# Side-chain preferences of an antibody Fv modelled against ArsC2

The target was the arsenate-mycothiol transferase ArsC2: MAKIKVLFLCTGNSARSQMAEAFLKKYAGDKYDVYSAGIEPQEINPLTREVMQEIGIDLRDQYSKHVNVYMGKMHFGYLITVCSDAEEKCPSTFPGIGNRLHWFFEDPASFDVPENERLQKFRKIRDKIDQRIKKWLKKQVDNN

The starting antibody Fv was: VH: QVQLQESGPGLVKPSETLSLTCTVSGFISYYPLYHWVRQAPGKGLEWLGVIAYQGITGYNTPFTSRLTISVDTSKNQFSLKLSSVTAADTAVYYCARDFTGALKHWGQGTLVTVSS VL: EIVLTQSPDFQSVTPKEKVTITCRASQSVSEELHWYQQKPDQSPKLLIKHIDILQSGIPSRFSGSGSGTDFTLTINSLEAEDAATYYCQQSGREPWTFGQGTKLEIK

Here is the predicted structure of the unmutated complex.
């Protein structure tokens, strides 16, 4: 059976969308083909790799890329943005067929805090994204 | 701060093509989507379609054969063409810009009457 | 296509009273539900996005709630300036759709 394609979007594709990709692959990679992209791609943040490794998730097979790799070239069943509500540069979902969702998470890299406190911001956002994906997956099972 | 303004003929004959342009103060941005919405006199709002900066479109199902939305980023404009119009296409036409699916910025609207 | 059905179609209300408008979707739109106010001869104005996020410049007497298929716009202590037509709109699935509208008048 063909898997449903899911694209997670954030501005940089260096933290939030990478975390979301990894969680959905872990929990439901047998049902979904999972992708992520950004509008201003940056290398995956070292703190993203660190906080995901703390819970046993290795991002070695993930990389940052521009949304144009997919826009108009691949069809997704779900297009999910994971930017904060205040981010005007976050790509909107693009036109096409599929379900569109906007999940709001603060950018953990945007806080003006010492590095030790910045790691805690990444952990908090990691855990929020984890819970949001579990909630979404529960609803998908209930609807079937 | 972002302002949108519709322009075009207010009267169109049946069977002809309705053509409107929306001018965006500043520039057409990569991130938001740009929409056309219409409202027949005394009726509710009807979504027509959407265009992204890159020119990718989505159209409401009844209009897929008649509607073309285009963008010209060098002129900060996006446009609507609706072919083979009838009296049922008489409406106020709005352009709008969304953030995350919510239409935050609207033009003032322009009435287009389809009449012989 | 997702059909949004509002209730009531029309309501005449005394100032300072609470008003509740409902919007029911024919299938789940998750949190992708937004509310607009439209006064005669004016463009619609976004009040609330994603169920309950009040927009800047909108009075705090407006609030939203709901989930999935059932949504509510609430106006606490209605004021004369709130006389308008209110629309819900979903962006969860193309085509984007609007409810049929709820017209509020002040007694």
């Amino acid at each position: 059976m063909a898997k449903i394609k899911v694209l997670f979007l954030c501005t940089g594709n260096s933290a939030r969308s990478q975390m979301a990709e990894a969680f959905l692959k872990k929990y439901a990679g047998d049902k979904y083909d999972v992708y992520s992209a950004g509008i201003e791609p940056q290398e995956i943040n070292p703190l993203t790799r660190e906080v995901m490794q703390e819970i046993g998730i290795d991002l070695r097979d993930q990389y940052s890329k521009h949304v144009n790799v997919y826009m108009g070239k691949m069809h997704f069943g779900y297009l999910i943005t994971v930017c904060s509500d205040a981010e005007e540069k976050c790509p909107s979902t693009f036109p096409g067929i599929g379900n569109r969702l906007h999940w709001f998470f603060e950018d953990p890299a945007s806080f003006d805090v010492p590095e030790n406190e910045r790691l805690q911001k990444f952990r908090k956002i990691r855990d929020k994204i984890d819970q949001r994906i579990k909630k979404w997956l529960k609803k998908q099972v209930d609807n079937n | 701060q972002v302002q949108l303004q519709e322009s075009g003929p207010g009267l169109v004959k049946p069977s002809e093509t309705l053509s409107l342009t929306c001018t965006v103060s500043g520039f057409i941005s990569y991130y938001p989507l740009y929409h056309w919405v219409r409202q027949a006199p005394g009726k509710g709002l009807e979504w027509l379609g959407v265009i992204a900066y890159q020119g990718i479109t989505g159209y409401n199902t009844p209009f897929t054969s008649r509607l073309t939305i285009s963008v010209d980023t060098s002129k900060n404009q996006f446009s609507l063409k609706l072919s083979s119009v009838t009296a049922a296409d008489t409406a106020v036409y709005y352009c709008a810009r969304d953030f995350t699916g919510a239409l935050k910025h609207w033009g003032q609207g322009t009435l287009v009457t389809v009449s012989s | 296509e997702i059909v949004l059905t509002q209730s009531p179609d029309f309501q005449s209300v005394t100032p300072k009273e609470k008003v509740t408008i409902t919007c029911r979707a024919s299938q789940s739109v998750s949190e992708e539900l937004h509310w607009y106010q439209q006064k005669p001869d004016q463009s619609p104005k976004l009040l609330i996005k994603h169920i309950d996020i009040l927009q800047s410049g909108i009075p705090s007497r407006f609030s939203g709630s709901g989930s999935g298929t059932d949504f509510t716009l609430t106006i606490n202590s209605l004021e004369a300036e709130d006389a308008a037509t209110y629309y819900c709109q979903q962006s969860g699935r193309e085509p984007w759709t609007f409810g049929q509208g709820t017209k509020l008048e002040i007694k």

The site comprised the target's loop from Asp85 to Gly98, the adjoining strand from Asn99 to His102, and neighbours including Ile39, Met71 and Phe104. Binder residues carry H: (heavy chain) or L: (light chain) and are numbered sequentially along each chain; unprefixed residues are the target's. All structures and binding outcomes were computed predictions, and none was measured. Each step mutated the parent, meaning the best design so far, and only improvements were carried forward.

## The strand and its neighbouring loops

The first step changed H:threonine 100 to isoleucine and L:glutamate 32 to serine. Both original residues hydrogen-bonded to His102, the threonine through its backbone, and the glutamate also lay along Arg100 and Leu101. Predicted binding strength was far lower than the parent's. No reliable pose emerged, though losing the glutamate's hydrogen bonds was a plausible cause.

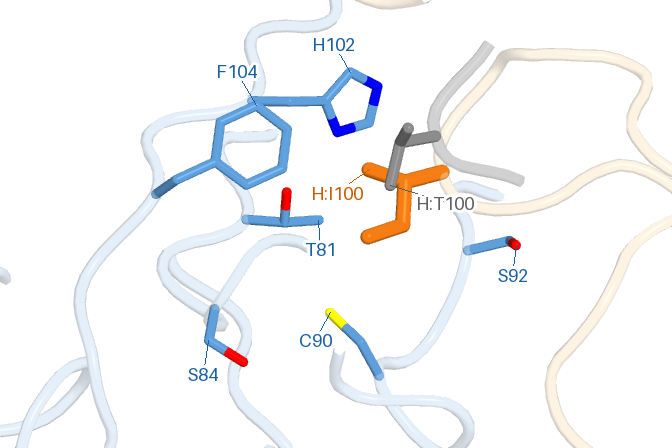
H:threonine 100 to isoleucine near His102 and Phe104, with the old side chain gray, the new one orange and target residues blue. Throughout, dashed lines are the polar contacts of just the one model drawn; only those that persist from model to model count as bonds in the text.

Next came H:valine 50 to tryptophan, H:aspartate 98 to glutamine and L:histidine 50 to leucine. The valine rested on Pro95, the aspartate grazed Ser92, and the histidine lay against His102 and Phe104. In silico, these mutations lowered affinity sharply. The complex could not be placed with confidence; tryptophan may have crowded Pro95, or leucine fitted the two rings poorly.

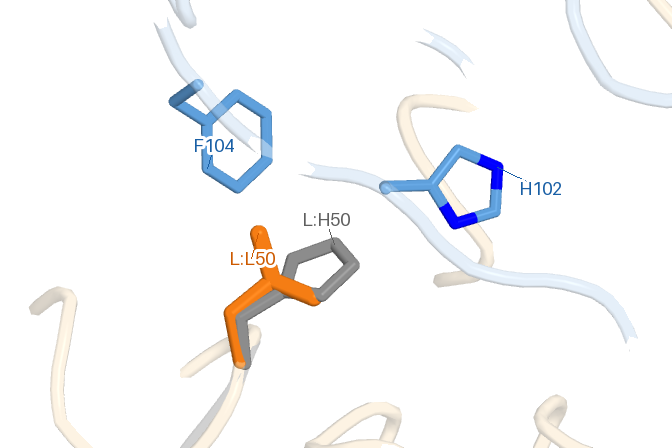
L:histidine 50 to leucine, laid onto the parent's pose beside His102 and Phe104.

The third step changed L:glutamate 32 to threonine, at the His102 contact, and L:glutamate 94 to aspartate. L:Glu94 formed a salt bridge with Arg100 and a hydrogen bond to the Gly96 backbone. Modelled binding worsened, and the pose was uncertain. Like serine, threonine may have been too short to bond with His102.

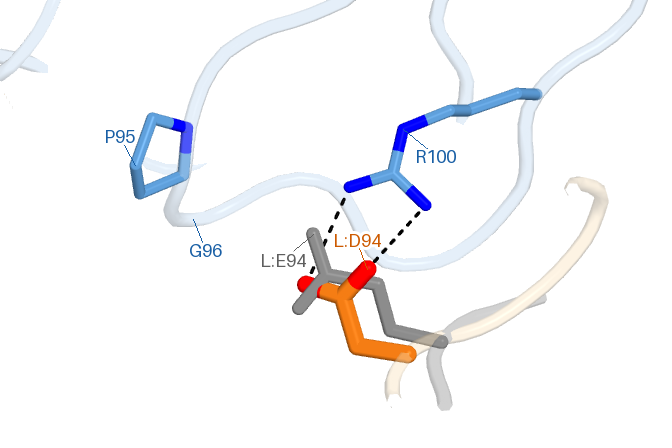
L:glutamate 94 to aspartate near Pro95, Gly96 and Arg100.

L:glutamate 94 to aspartate was then combined with H:tyrosine 30 to lysine and H:glycine 101 to aspartate. The tyrosine touched Ile39 and His66, while the glycine just reached His102. For this combination, predicted binding was much lower. No dependable structure showed why, although a carboxylate can be hard to accommodate where glycine stood.

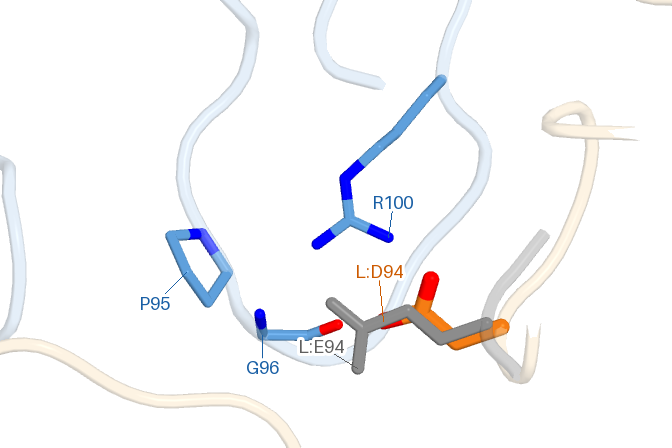
L:glutamate 94 to aspartate, overlaid on the parent's pose by Gly96 and Arg100.

The fifth step repeated H:tyrosine 30 to lysine and L:glutamate 94 to aspartate, adding H:proline 32 to arginine. The proline had no consistent target contact. Binding seemed far stronger in the model, and this variant became the parent. H:Arg32 hydrogen-bonded to the Glu88 backbone, H:Lys30 only brushed Ile39 and Ser92, and L:Asp94 kept the bonds to Gly96 and Arg100. Comparison with the previous step suggested that H:Arg32 helped, H:Asp101 harmed, or both. Arginine's long reach and multiple donors would suit a loop's exposed carbonyls.

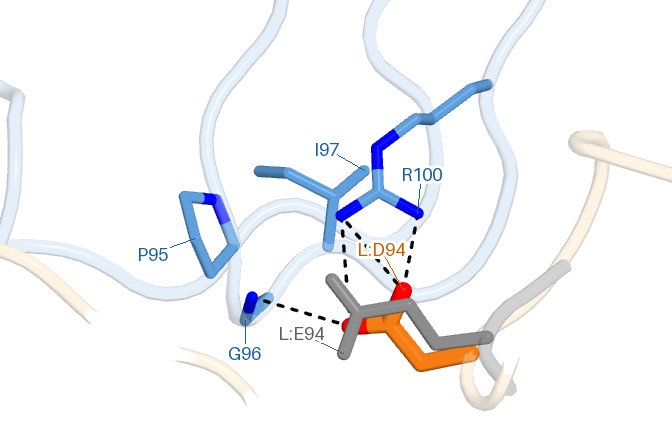
L:glutamate 94 to aspartate among Pro95, Gly96, Ile97 and Arg100.

## The loop from Asp85 to Gly96 and its flanks

The sixth step changed H:phenylalanine 99 to tyrosine, L:isoleucine 53 to proline and L:glycine 92 to arginine. These positions touched Asp85, Phe104 and the Arg100 backbone, respectively. Computed affinity was essentially unaltered. H:Tyr99 bonded to the backbones of Asp85 and Glu87, and L:Arg92 reached Asn99 and Leu101, but L:Pro53 lost Phe104. Gains and losses may have cancelled.

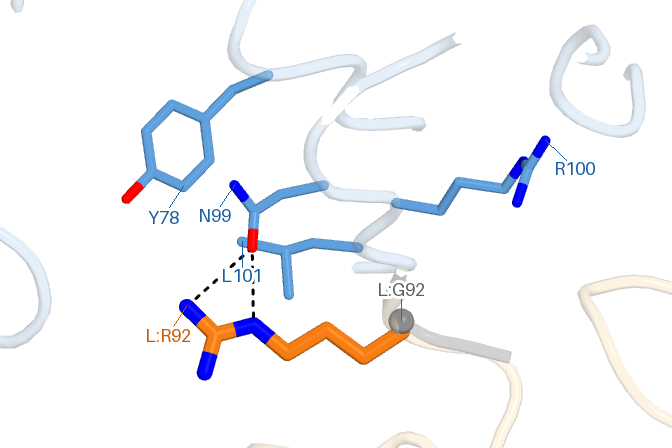
L:glycine 92 to arginine beside Tyr78, Asn99, Arg100 and Leu101.

H:tyrosine 31 to leucine was paired with H:valine 50 to lysine. The tyrosine lay against Ile39 and Lys89 and hydrogen-bonded to Glu40 and, backbone to backbone, Ser92; the valine met Pro95. Predicted binding worsened greatly, leaving no trustworthy pose. Leucine lacks a hydroxyl for Glu40, and lysine, like tryptophan, may have been too large beside Pro95.

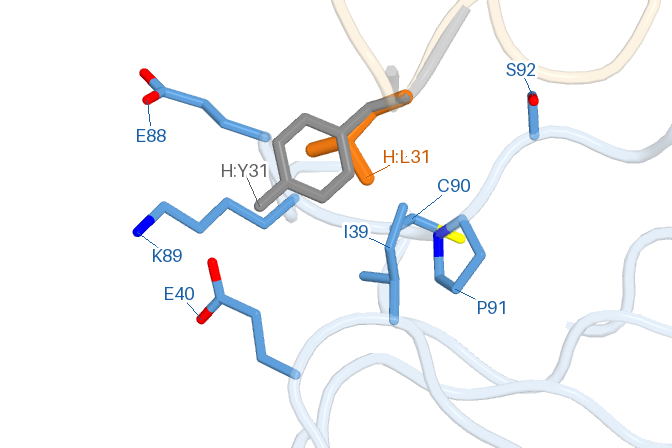
H:tyrosine 31 to leucine, placed on the parent's pose near Ile39, Glu40 and Lys89.

The eighth step changed H:glutamine 54 to leucine, H:threonine 100 to lysine and L:lysine 49 to tyrosine. The glutamine contacted Met71, the threonine His102 and Phe104, and L:Lys49 formed a salt bridge with Asp85. For this variant, modelled binding was lower. H:Lys100 added hydrogen bonds to Cys83, Ser84 and Ser92, and L:His50 gained one to His102. However, H:Leu54 left Met71 and the salt bridge disappeared, losses that perhaps outweighed the gains.

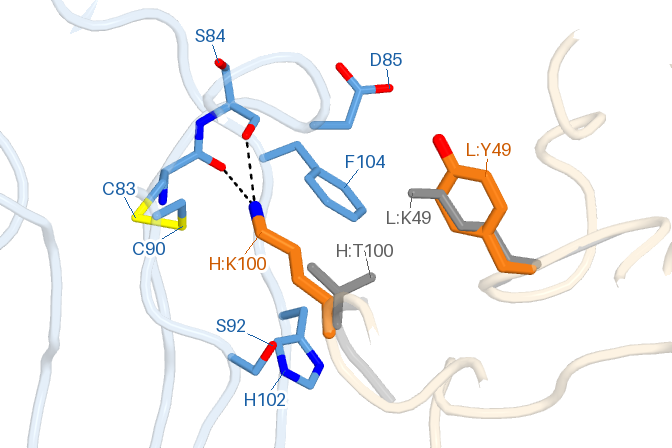
H:threonine 100 to lysine and L:lysine 49 to tyrosine around Cys83, Asp85 and His102.

Next were L:aspartate 94 to tyrosine and L:tryptophan 96 to leucine. The aspartate bonded to Gly96 and Arg100, whereas the tryptophan only skimmed Arg100. Predicted binding strength exceeded the parent's, and both mutations were kept. L:Tyr94 lay against Pro95 and Arg100, and L:Leu96 made no lasting contact. Elsewhere, H:Tyr31 gained Pro91 and L:Lys49 lost its salt bridge. An aromatic face may have suited the proline and arginine better than a carboxylate did.

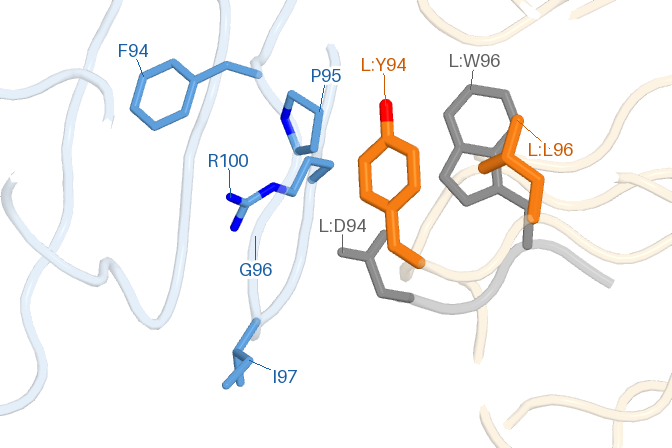
L:aspartate 94 to tyrosine and L:tryptophan 96 to leucine near Pro95 and Arg100.

The tenth step changed H:leucine 33 to glutamine, H:threonine 100 to serine and L:serine 91 to aspartate. The leucine touched Ser92, the threonine His102 and Phe104, and L:Ser91 grazed Arg100. In silico, affinity stayed about level. H:Gln33 added a bond to the Thr93 backbone, while H:Ser100 kept His102 but lost Phe104, and H:Asp98 lost a bond to Ser92. These exchanges plausibly offset one another.

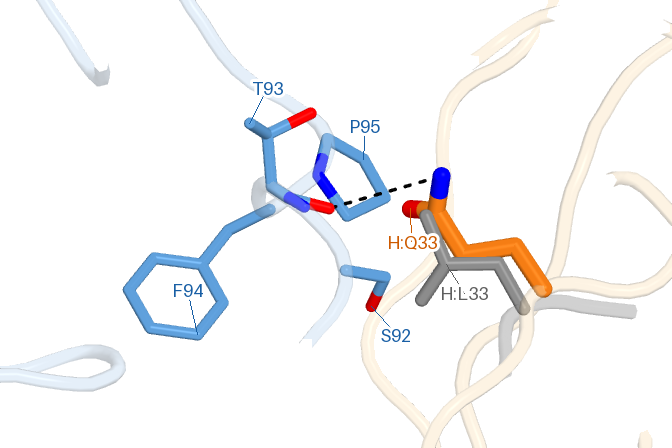
H:leucine 33 to glutamine beside Ser92, Thr93 and Pro95.

H:tyrosine 31 to phenylalanine and H:arginine 32 to tyrosine followed. Between them, the original residues hydrogen-bonded to Glu40, Glu88, Cys90 and Ser92. Computed binding deteriorated severely, and the pose was unresolved. Removing the hydroxyl and guanidinium together probably dismantled this network, though their shares could not be separated.

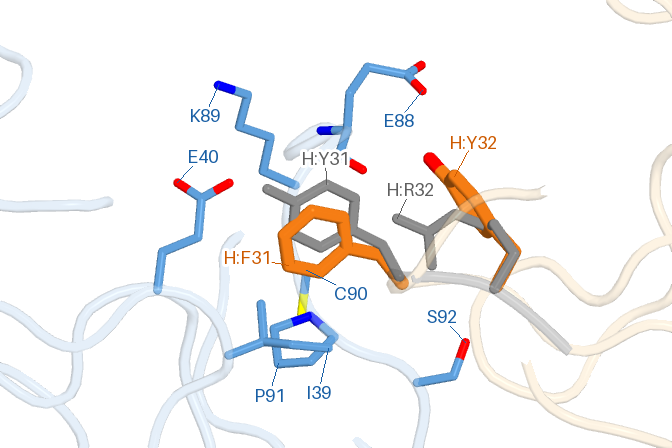
H:tyrosine 31 to phenylalanine and H:arginine 32 to tyrosine, laid onto the parent's pose by Glu40, Glu88 and Ser92.

## Met71 and the Pro95 patch

The twelfth step changed H:glutamine 54 to asparagine and L:tyrosine 94 to glutamate. The glutamine rested on Met71, the tyrosine on Pro95 and Arg100. For this pair, predicted binding was lower. L:Glu94 kept both contacts and restored the bonds to Gly96 and Arg100, but neither H:Asn54 nor H:Ile56 held Met71. Losing that contact, the aromatic ring, or both could explain the decline.

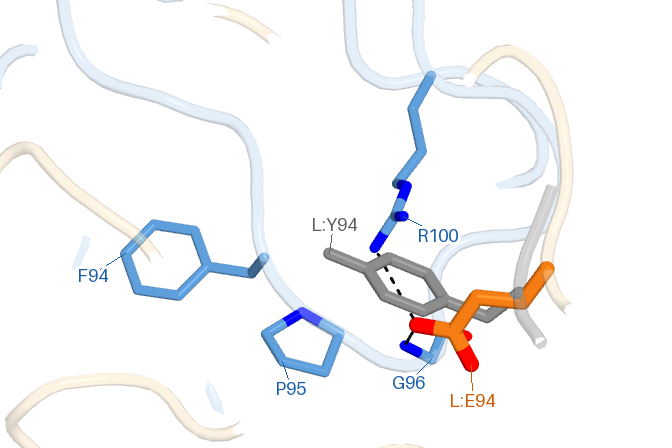
L:tyrosine 94 to glutamate near Pro95, Gly96 and Arg100.

Then came H:glycine 58 to phenylalanine and L:leucine 96 to tryptophan, a return to the starting residue. The glycine scarcely reached Pro95, and the leucine had no regular partner. Modelled binding seemed stronger, making this the parent. H:Phe58 covered Gly96 and the L:Lys49 salt bridge returned, although H:Tyr31 and H:Arg32 shed some loop contacts. Glycine leaves its backbone accessible to a flat ring, which may have helped; L:Trp96 made no steady contact but could have contributed indirectly.

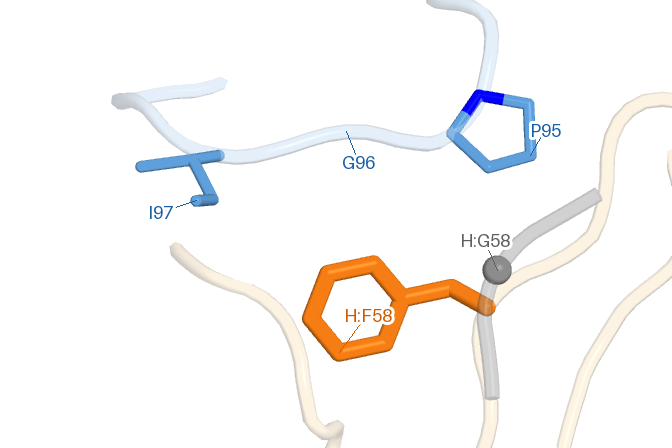
H:glycine 58 to phenylalanine beside Pro95, Gly96 and Ile97.

## From Asn99 to Phe104

The next step changed L:isoleucine 53 to tyrosine and L:glycine 92 to histidine, at the contacts with Phe104 and the Arg100 backbone. Predicted affinity hardly moved. L:Tyr53 additionally touched Asp85, L:His92 reached Asn99 and Leu101, and H:Arg32 paired with Glu88. Loss of the L:Lys49 salt bridge may have offset these additions.

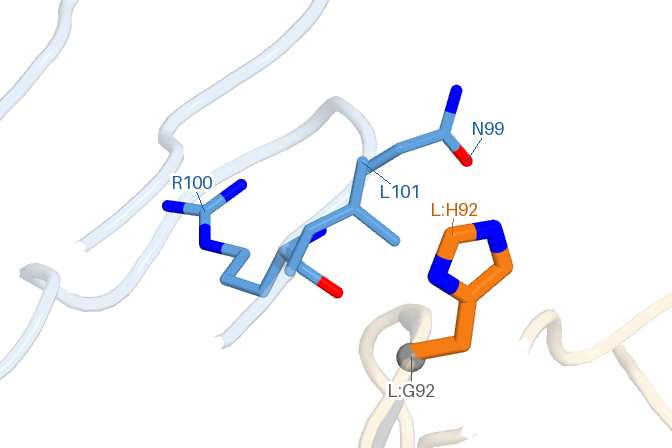
L:glycine 92 to histidine along Asn99, Arg100 and Leu101.

H:threonine 100 to tyrosine was combined with L:glycine 92 to tryptophan. The threonine sat against His102 and Phe104, and the glycine bonded to the Arg100 backbone. Binding worsened in the model. Yet H:Tyr100 reached Cys83, Ser84, Asp85, Glu87 and Cys90, and L:Trp92 spread across Tyr78 and the strand. The contacts did not explain the decline.

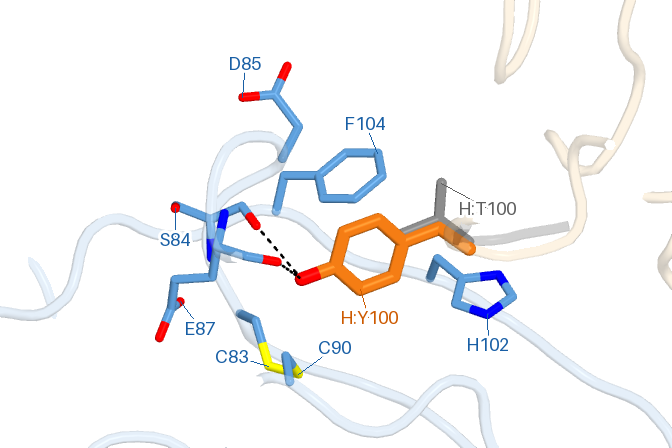
H:threonine 100 to tyrosine among Cys83, Asp85, Cys90, His102 and Phe104.

## The whole interface

The best design came from step thirteen and was predicted to bind far better than the start. It differed by H:Lys30, H:Arg32, H:Phe58 and L:Tyr94: VH: QVQLQESGPGLVKPSETLSLTCTVSGFISKYRLYHWVRQAPGKGLEWLGVIAYQGITFYNTPFTSRLTISVDTSKNQFSLKLSSVTAADTAVYYCARDFTGALKHWGQGTLVTVSS VL: EIVLTQSPDFQSVTPKEKVTITCRASQSVSEELHWYQQKPDQSPKLLIKHIDILQSGIPSRFSGSGSGTDFTLTINSLEAEDAATYYCQQSGRYPWTFGQGTKLEIK

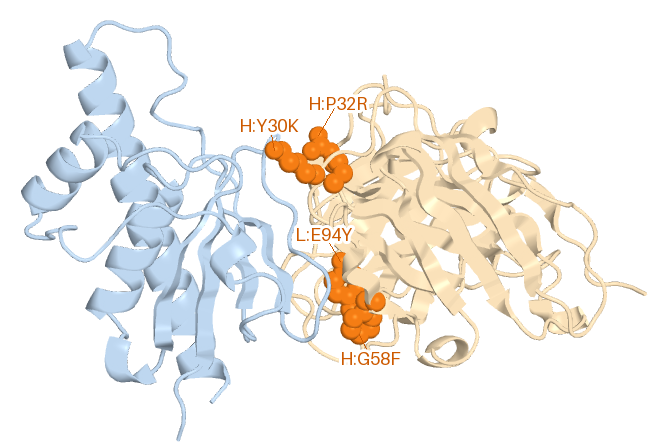
The final complex, with the target pale blue, the binder pale orange and side chains differing from the start as orange spheres.

Because every step combined mutations, individual preferences remained inferences. The predictions favored hydrogen-bond donors, H:Tyr31 and H:Arg32, facing Glu40 and the Glu88 backbone. Around Pro95 and Gly96 they favored a compact, nonpolar H:Val50 with aromatic H:Phe58 and L:Tyr94, while H:Gln54 and H:Ile56 covered Met71. At His102 and Phe104 they favored the long carboxylate of L:Glu32, the ring of L:His50 and a small hydroxyl-bearing residue such as H:Thr100.

The predictions disfavored variants that shortened L:Glu32, enlarged H:Val50 or H:Thr100, put aspartate in place of H:Gly101, removed the H:Tyr31 hydroxyl or gave up contact with Met71. Larger side chains in place of L:Gly92 added contacts, but no variant carrying one was predicted to bind better.